# Substitutions in a nanobody against a Bacillota cytoplasmic protein

The target is a cytoplasmic protein from Bacillota, or possibly one domain of it: MSNKDIDLVKAKEHSAHNRQSLTTEQVCGCFFCQRIFDSKEIAWSDDDDTAMCPYCGIDAVIGESSGLPITKQFLRSMREYWFTESE

The starting nanobody, numbered sequentially along its chain, is: QVQLVETGGGLVQPGGSLRLSCTASGFTVSSYFMRWVRQAPGKGLEWLSGISPERGYTTYADSVKGRFTISRDNAKNTLYLQMNSLQPDDTAVYFCAAKSPKSPYRRLSLFGFDYWGQGTQVTVSS

All structures and changes in binding described here are computed predictions, not laboratory measurements.

## Mutant 1: F33W and R106F

With F33W in CDR1 and R106F in CDR3, predicted binding shows a gain over the starting design. The nanobody's Phe33 lies against target Met52, Pro54, Cys56 and Gly57. The larger tryptophan keeps Cys56 and Gly57 but trades the others for Tyr55, whose ring may suit the broad indole. At position 106, arginine only grazes target Asp59, and phenylalanine finds no lasting partner. Framework residues Glu46 and Asp62 also gain contacts with target Glu85. The effects of the two substitutions cannot be separated, and both pass into the current lead.

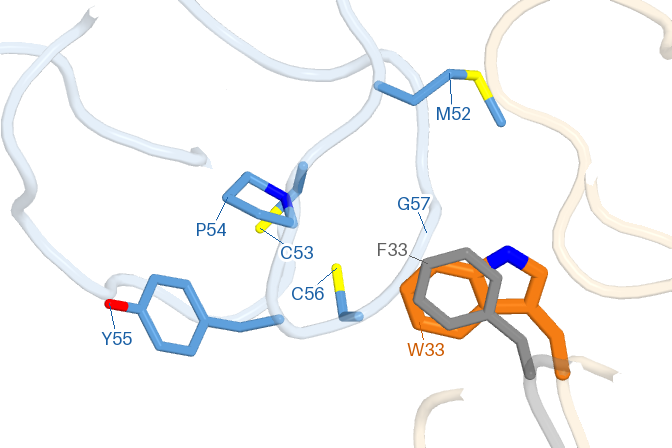
F33W, with the old side chain in gray, the new one in orange and target residues Met52 through Gly57 in blue. Here and below, any dashes link polar atoms that lie close in one sampled model; a bond that most other predictions lack is treated as absent in the text.

## Mutant 2: Y105G

The nanobody bearing Y105G in CDR3 is predicted to engage the target far less tightly than the current lead does. Tyr105 rests on target Met52 and Asp59, and glycine has no side chain to take its place. The loss spreads: the nanobody's Arg107 gives up a hydrogen bond to target Ser15 and its packing against Ala16, while Glu46 slips off target Glu85. Removing the ring probably costs both direct packing and some support for the loop.

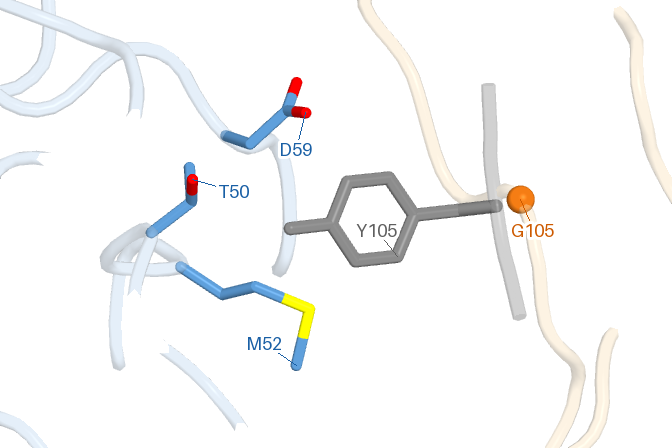
Y105G beside target Thr50, Met52 and Asp59.

## Mutant 3: S109H and L110S

From what the model says, the CDR3 pair S109H and L110S likely diminishes binding severely. In the current lead, Ser109 just brushes target Ile58 and Asp59, whereas Leu110 sits on a hydrophobic patch formed by target Phe32, Ile58 and Phe83. The mutant cannot be placed reliably, so its contacts are unknown. A small, polar serine would cover that patch poorly, and histidine may crowd the neighboring position.

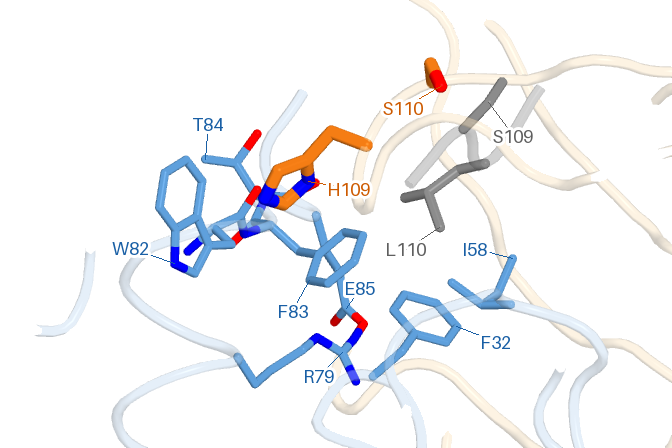
S109H and L110S overlaid on the current lead's pose, near target residues including Phe32, Ile58 and Phe83.

## Mutant 4: L110P

The takeaway for L110P is that modelled binding deteriorates sharply. Proline at this CDR3 position still meets target Phe32 and Phe83, but lacks leucine's contact with Ile58. The nanobody's Glu46 and Asp62 also lose contacts with target Glu85. Since proline restricts the backbone, the cost may reflect how it fits this particular loop sequence more than how it fits the hydrophobic patch. The current lead stands.

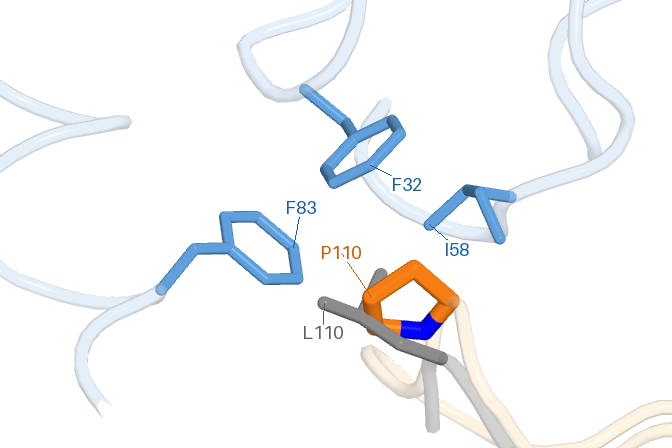
L110P with target Phe32, Ile58 and Phe83.

## Mutant 5: R55K

The expected consequence of R55K in CDR2 is preserved binding, about level with the current lead. Neither arginine nor lysine makes a persistent contact with the target. Exchanging one long, positive side chain for another away from the contact surface should change little, and the substitution is not carried forward.

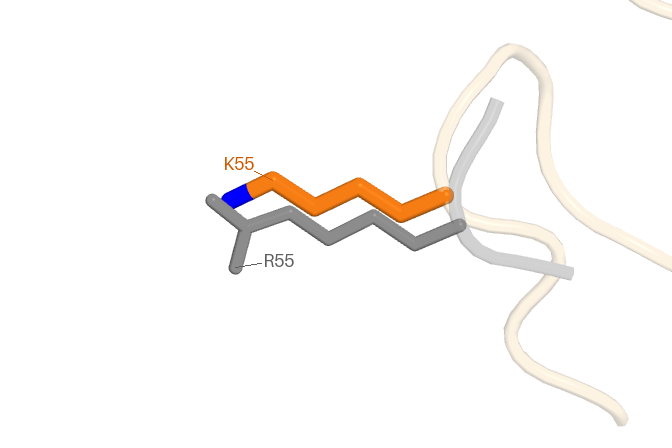
R55K, with no target residue near enough to be drawn.

## Mutant 6: W33F and L110V

Predicted binding after W33F in CDR1 and L110V in CDR3 is weaker than the current lead's. Back as phenylalanine, residue 33 keeps target Cys56 and Gly57 but touches Pro54 instead of Tyr55. Val110 reaches the same target residues as leucine, namely Phe32, Ile58 and Phe83, though the shorter side chain may fit them less snugly. A preference for Trp33 would agree with mutant 1, but neither comparison isolates it.

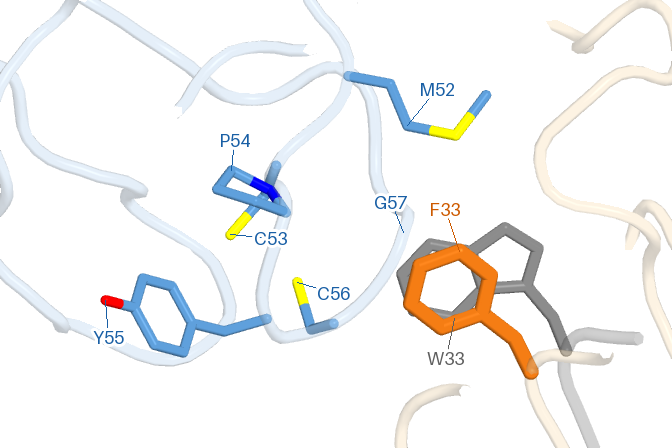
W33F against the target stretch from Met52 to Gly57.

## Mutant 7: W33F and R107T

When W33F is paired with R107T in CDR3, computed binding shows a large loss relative to the current lead. Phe33 again exchanges target Tyr55 for Pro54. Arg107 forms a salt bridge with target Asp59, hydrogen bonds to Ser15 and the Asp59 backbone, and lies against Ala16. Threonine manages only a hydrogen bond from its own backbone to Asp59.

Elsewhere, the nanobody's Ser52 picks up target Tyr55, Glu46 comes off target Glu85, and Asp62 loses a salt bridge with target Arg76. Mutant 6 shares W33F and suffers less, which suggests that arginine's reach and charge matter.

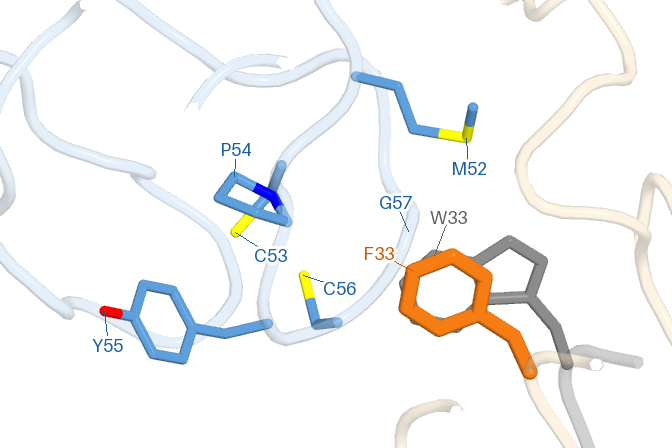
W33F with target Met52, Cys53, Pro54, Tyr55, Cys56 and Gly57.

## Mutant 8: F106R, L110P and G112A

The nanobody bearing F106R, L110P and G112A, all in CDR3, is predicted to engage the target more tightly than the current lead does, and it becomes the new lead. The restored Arg106 skims target Asp59, which phenylalanine does not reach, while residue 112 has no regular partner before or after. This time Pro110 retains all of leucine's partners: target Phe32, Ile58 and Phe83. Hydrogen bonds from Thr59 to target Arg35 and from Asp62 to target Glu85 are lost.

Because L110P alone fares so badly, its context evidently matters. Arg106, Ala112 or both may favor a loop shape that accommodates proline, although the contacts do not account for the net gain.

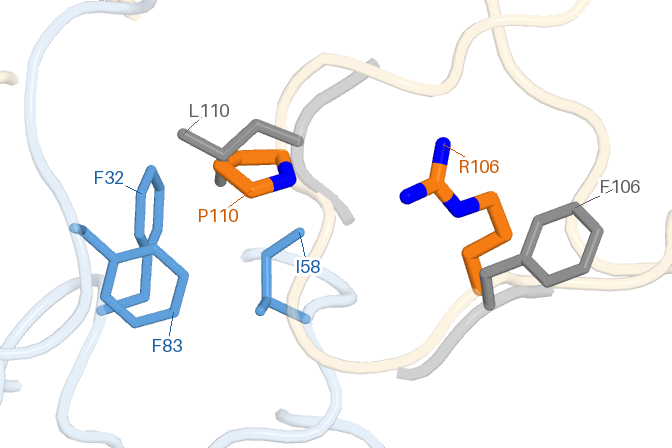
L110P and F106R, with target Phe32, Ile58 and Phe83.

## Mutant 9: R35N, S52T and S109G

According to the model, combining R35N in CDR1, S52T in CDR2 and S109G in CDR3 likely diminishes binding greatly. No dependable pose emerges. In the current lead, the nanobody's Arg35 donates a hydrogen bond to the backbone of target Cys56, which asparagine may be too short to reach. Ser52 lightly touches target Pro54 and Tyr55, as Ser109 does target Ile58. Losing the hydrogen bond is a plausible cause, but branching at 52 or flexibility at 109 could contribute.

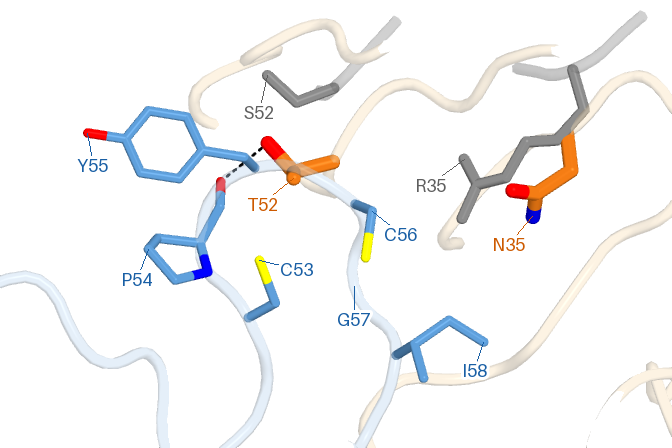
S52T and R35N alongside target Cys53 through Ile58.

## Mutant 10: F113A

The predicted consequence of F113A in CDR3 is strengthened binding, and the substitution joins the current lead. Neither phenylalanine nor alanine holds a contact with the target here. Indeed, Arg107 loses a hydrogen bond to the backbone of target Ser15, and Pro110 draws away from target Phe83, so the contacts do not explain the improvement. Removing a bulky ring might let the loop settle more comfortably, but that is conjecture.

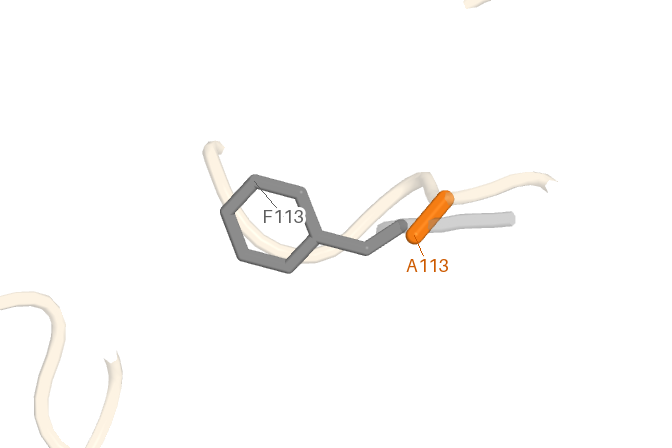
F113A, with no target residue close enough to show.

## Mutant 11: Y105I

Binding after Y105I in CDR3 is expected to be weaker than the current lead's. Isoleucine fails to maintain tyrosine's packing on target Met52 and Asp59. Arg107 is disturbed too, losing hydrogen bonds to target Ser15 and the Asp59 backbone, along with its contact with Ala16. New packing of Trp33 on target Pro54 and of Pro110 on target Phe83 does not compensate. Hydrophobicity alone seems insufficient at position 105.

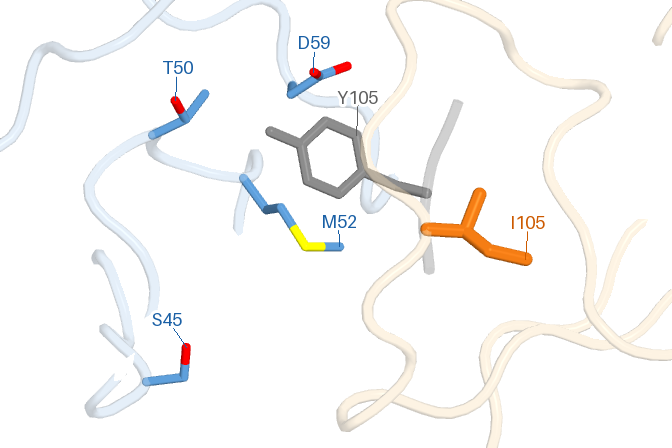
Y105I near target Ser45, Thr50, Met52 and Asp59.

## Mutant 12: T59D, R106W and F111N

Modelled binding after T59D in CDR2, with R106W and F111N in CDR3, is much weaker. Thr59 nestles against target Cys33, Tyr55 and Cys56, whereas aspartate keeps only Cys33, perhaps because a charge is poorly suited to that uncharged surface. Asn111 loses phenylalanine's contact with target Glu87, and Glu46 no longer packs against target Glu85. Trp106, like arginine, merely grazes target Asp59. Added packing by Trp33, Tyr105 and Arg107 does not offset the loss, which cannot be assigned to one substitution.

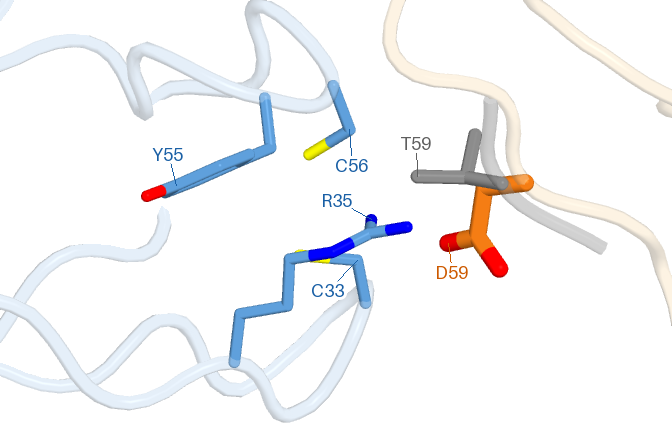
T59D among target Cys33, Arg35, Tyr55 and Cys56.

## Mutant 13: T59Y, R107Y and F111K

For T59Y in CDR2 with R107Y and F111K in CDR3, the predicted result is a large loss of binding relative to the current lead. The model finds no convincing arrangement for this complex. All three original residues make contacts: Thr59 with target Cys33, Tyr55 and Cys56, Arg107 with target Lys12, Ser15, Ala16 and Asp59, and Phe111 with target Glu87. Tyrosine cannot reproduce the salt bridge at 107 and may be too bulky at 59.

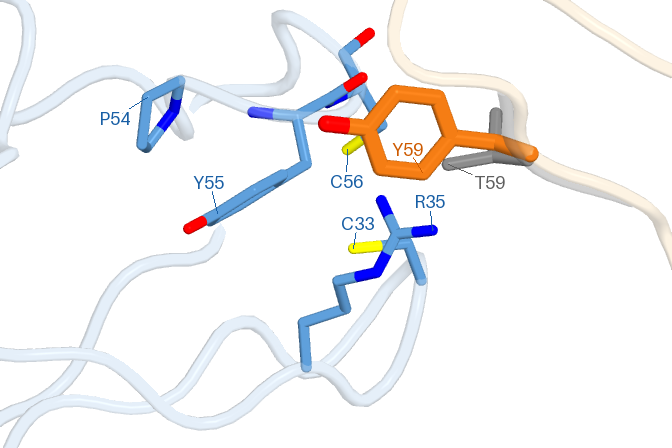
T59Y superimposed on the current lead's pose, with target Cys33, Arg35, Pro54, Tyr55 and Cys56.

## Mutant 14: Y57F

The nanobody bearing Y57F in CDR2 is computed to engage the target about as tightly as the current lead does. Both rings lie against target Tyr55, so the contact appears to depend on the ring, with little help from the hydroxyl. The current lead keeps Tyr57.

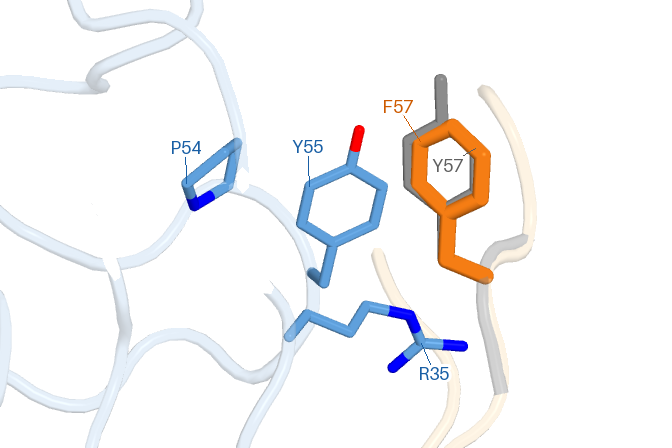
Y57F next to target Arg35, Pro54 and Tyr55.

## Mutant 15: W33Y and Y105A

The model indicates that W33Y in CDR1 together with Y105A in CDR3 likely diminishes binding. Tyr33 holds target Cys56 and Gly57 but misses tryptophan's contact with Tyr55. Ala105 scarcely reaches target Met52 and Asp59, where tyrosine packs. Meanwhile Thr59 gains a hydrogen bond to target Arg35 and leaves target Cys56. Both substitutions reduce aromatic packing, so either could be responsible.

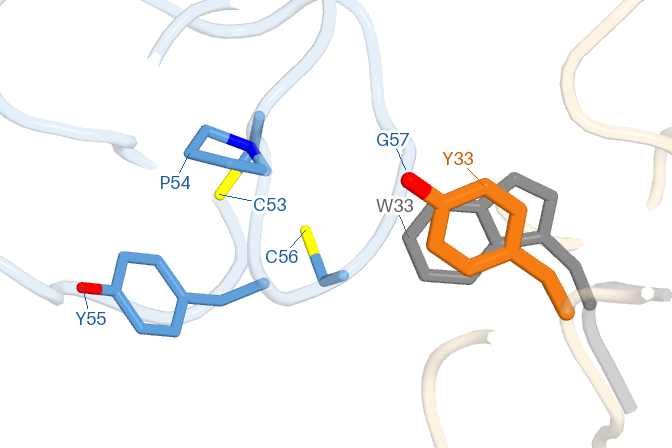
W33Y beside target Cys53 through Gly57.

## Mutant 16: S52Y, Y57D and L108I

The takeaway for S52Y and Y57D in CDR2, plus L108I in CDR3, is that predicted binding falls steeply. The mutant's placement is too uncertain to read contacts from. In the current lead, Leu108 fits among target Lys12, Phe31, Asp59, Ala60 and Phe83, with its backbone hydrogen bonded to Asp59. Isoleucine branches closer to the backbone and may fit that pocket poorly. Equally, Asp57 removes the ring that meets target Tyr55, and Tyr52 adds bulk where serine already brushes target Pro54 and Tyr55.

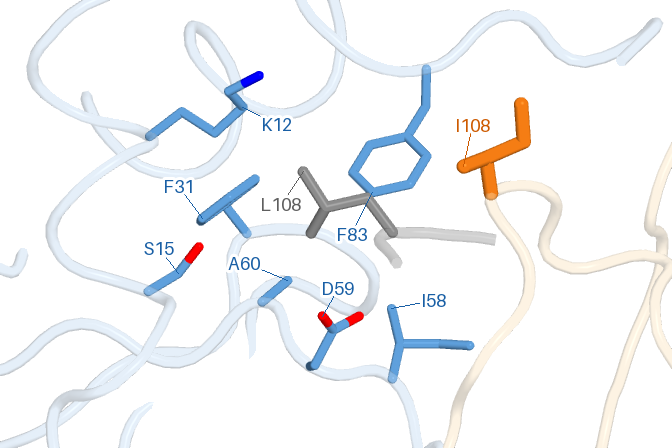
L108I laid onto the current lead's pose, among target residues including Lys12, Phe31, Asp59, Ala60 and Phe83.

## Mutant 17: S52L and P101E

The expected consequence of S52L in CDR2 and P101E in CDR3 is greatly weakened binding. No trustworthy pose is obtained, and the old contacts explain little, since Ser52 only skims target Pro54 and Tyr55, and Pro101 hardly meets target Asp46. Leucine may be too large for its space, while glutamate could loosen the loop or repel Asp46.

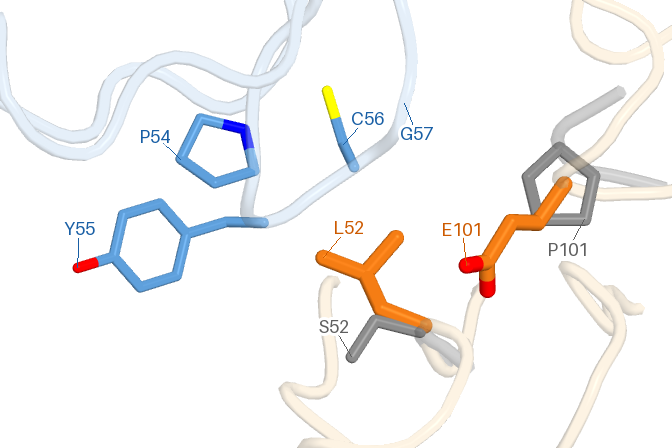
S52L and P101E mapped onto the current lead's pose, with target Pro54 through Gly57.

## Mutant 18: Y105L

Predicted binding after Y105L in CDR3 is weaker than the current lead's. Like isoleucine, leucine loses target Met52 and Asp59, and Arg107 again sheds contacts with target Ser15, Ala16 and the Asp59 backbone. Trp33 gains target Pro54 and Pro110 gains target Phe83, without making up the difference. The agreement between these aliphatic side chains suggests that this site prefers tyrosine's long, flat shape.

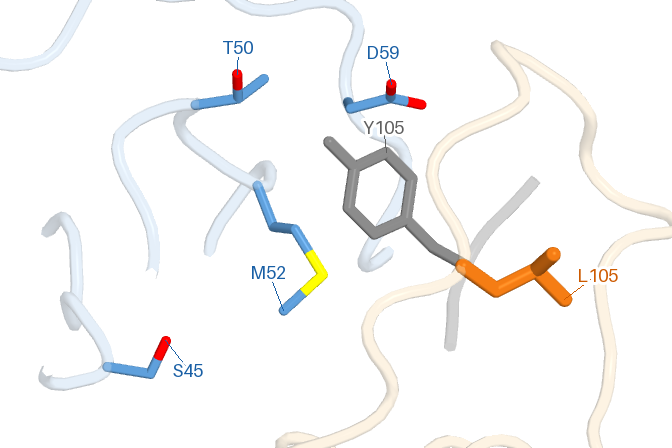
Y105L with target Ser45, Thr50, Met52 and Asp59.

## The best design and what the target wants

The best design is mutant 10, which is predicted to bind far better than the start and differs from it by F33W, L110P, G112A and F113A: QVQLVETGGGLVQPGGSLRLSCTASGFTVSSYWMRWVRQAPGKGLEWLSGISPERGYTTYADSVKGRFTISRDNAKNTLYLQMNSLQPDDTAVYFCAAKSPKSPYRRLSPFAADYWGQGTQVTVSS

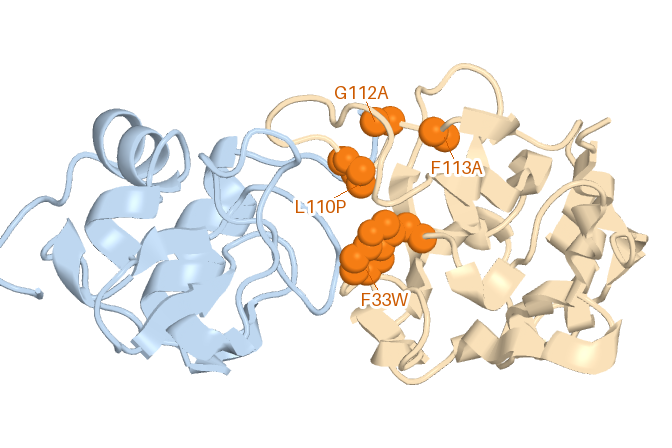
The whole final complex, with the target in pale blue, the nanobody in pale orange and side chains that differ from the start as orange spheres.

The predictions favor a CDR3 that gathers around target Asp59. Tyr105 supplies a ring against target Met52 and Asp59, Arg107 supplies a salt bridge and hydrogen bonds, and Leu108 fills the pocket by target Phe31 and Phe83. Of these, only Tyr105 is tested alone. Position 110 appears to need a nonpolar side chain against target Phe32, with proline favored only in the company of Arg106 and Ala112. Alanine is preferred to phenylalanine at 113, despite making no lasting contact.

Around target Tyr55 to Gly57, the favored arrangement has the nanobody's Trp33 for broad packing, Arg35 for a hydrogen bond to the target backbone, an aromatic ring at 57 and a compact, neutral Thr59. The framework contributes too: Trp47 rests on target Phe32, and Leu45 and Glu46 pair with the backbone of target Glu85 to Glu87, where CDR3's Phe111 also packs.

The predictions argue against small or aliphatic residues at 105. With less certainty, because these substitutions come in combinations, they also disfavor replacing the nanobody's Arg35 or Arg107, enlarging Ser52, adding charge or bulk at 59, and putting polar residues at 110 or 111.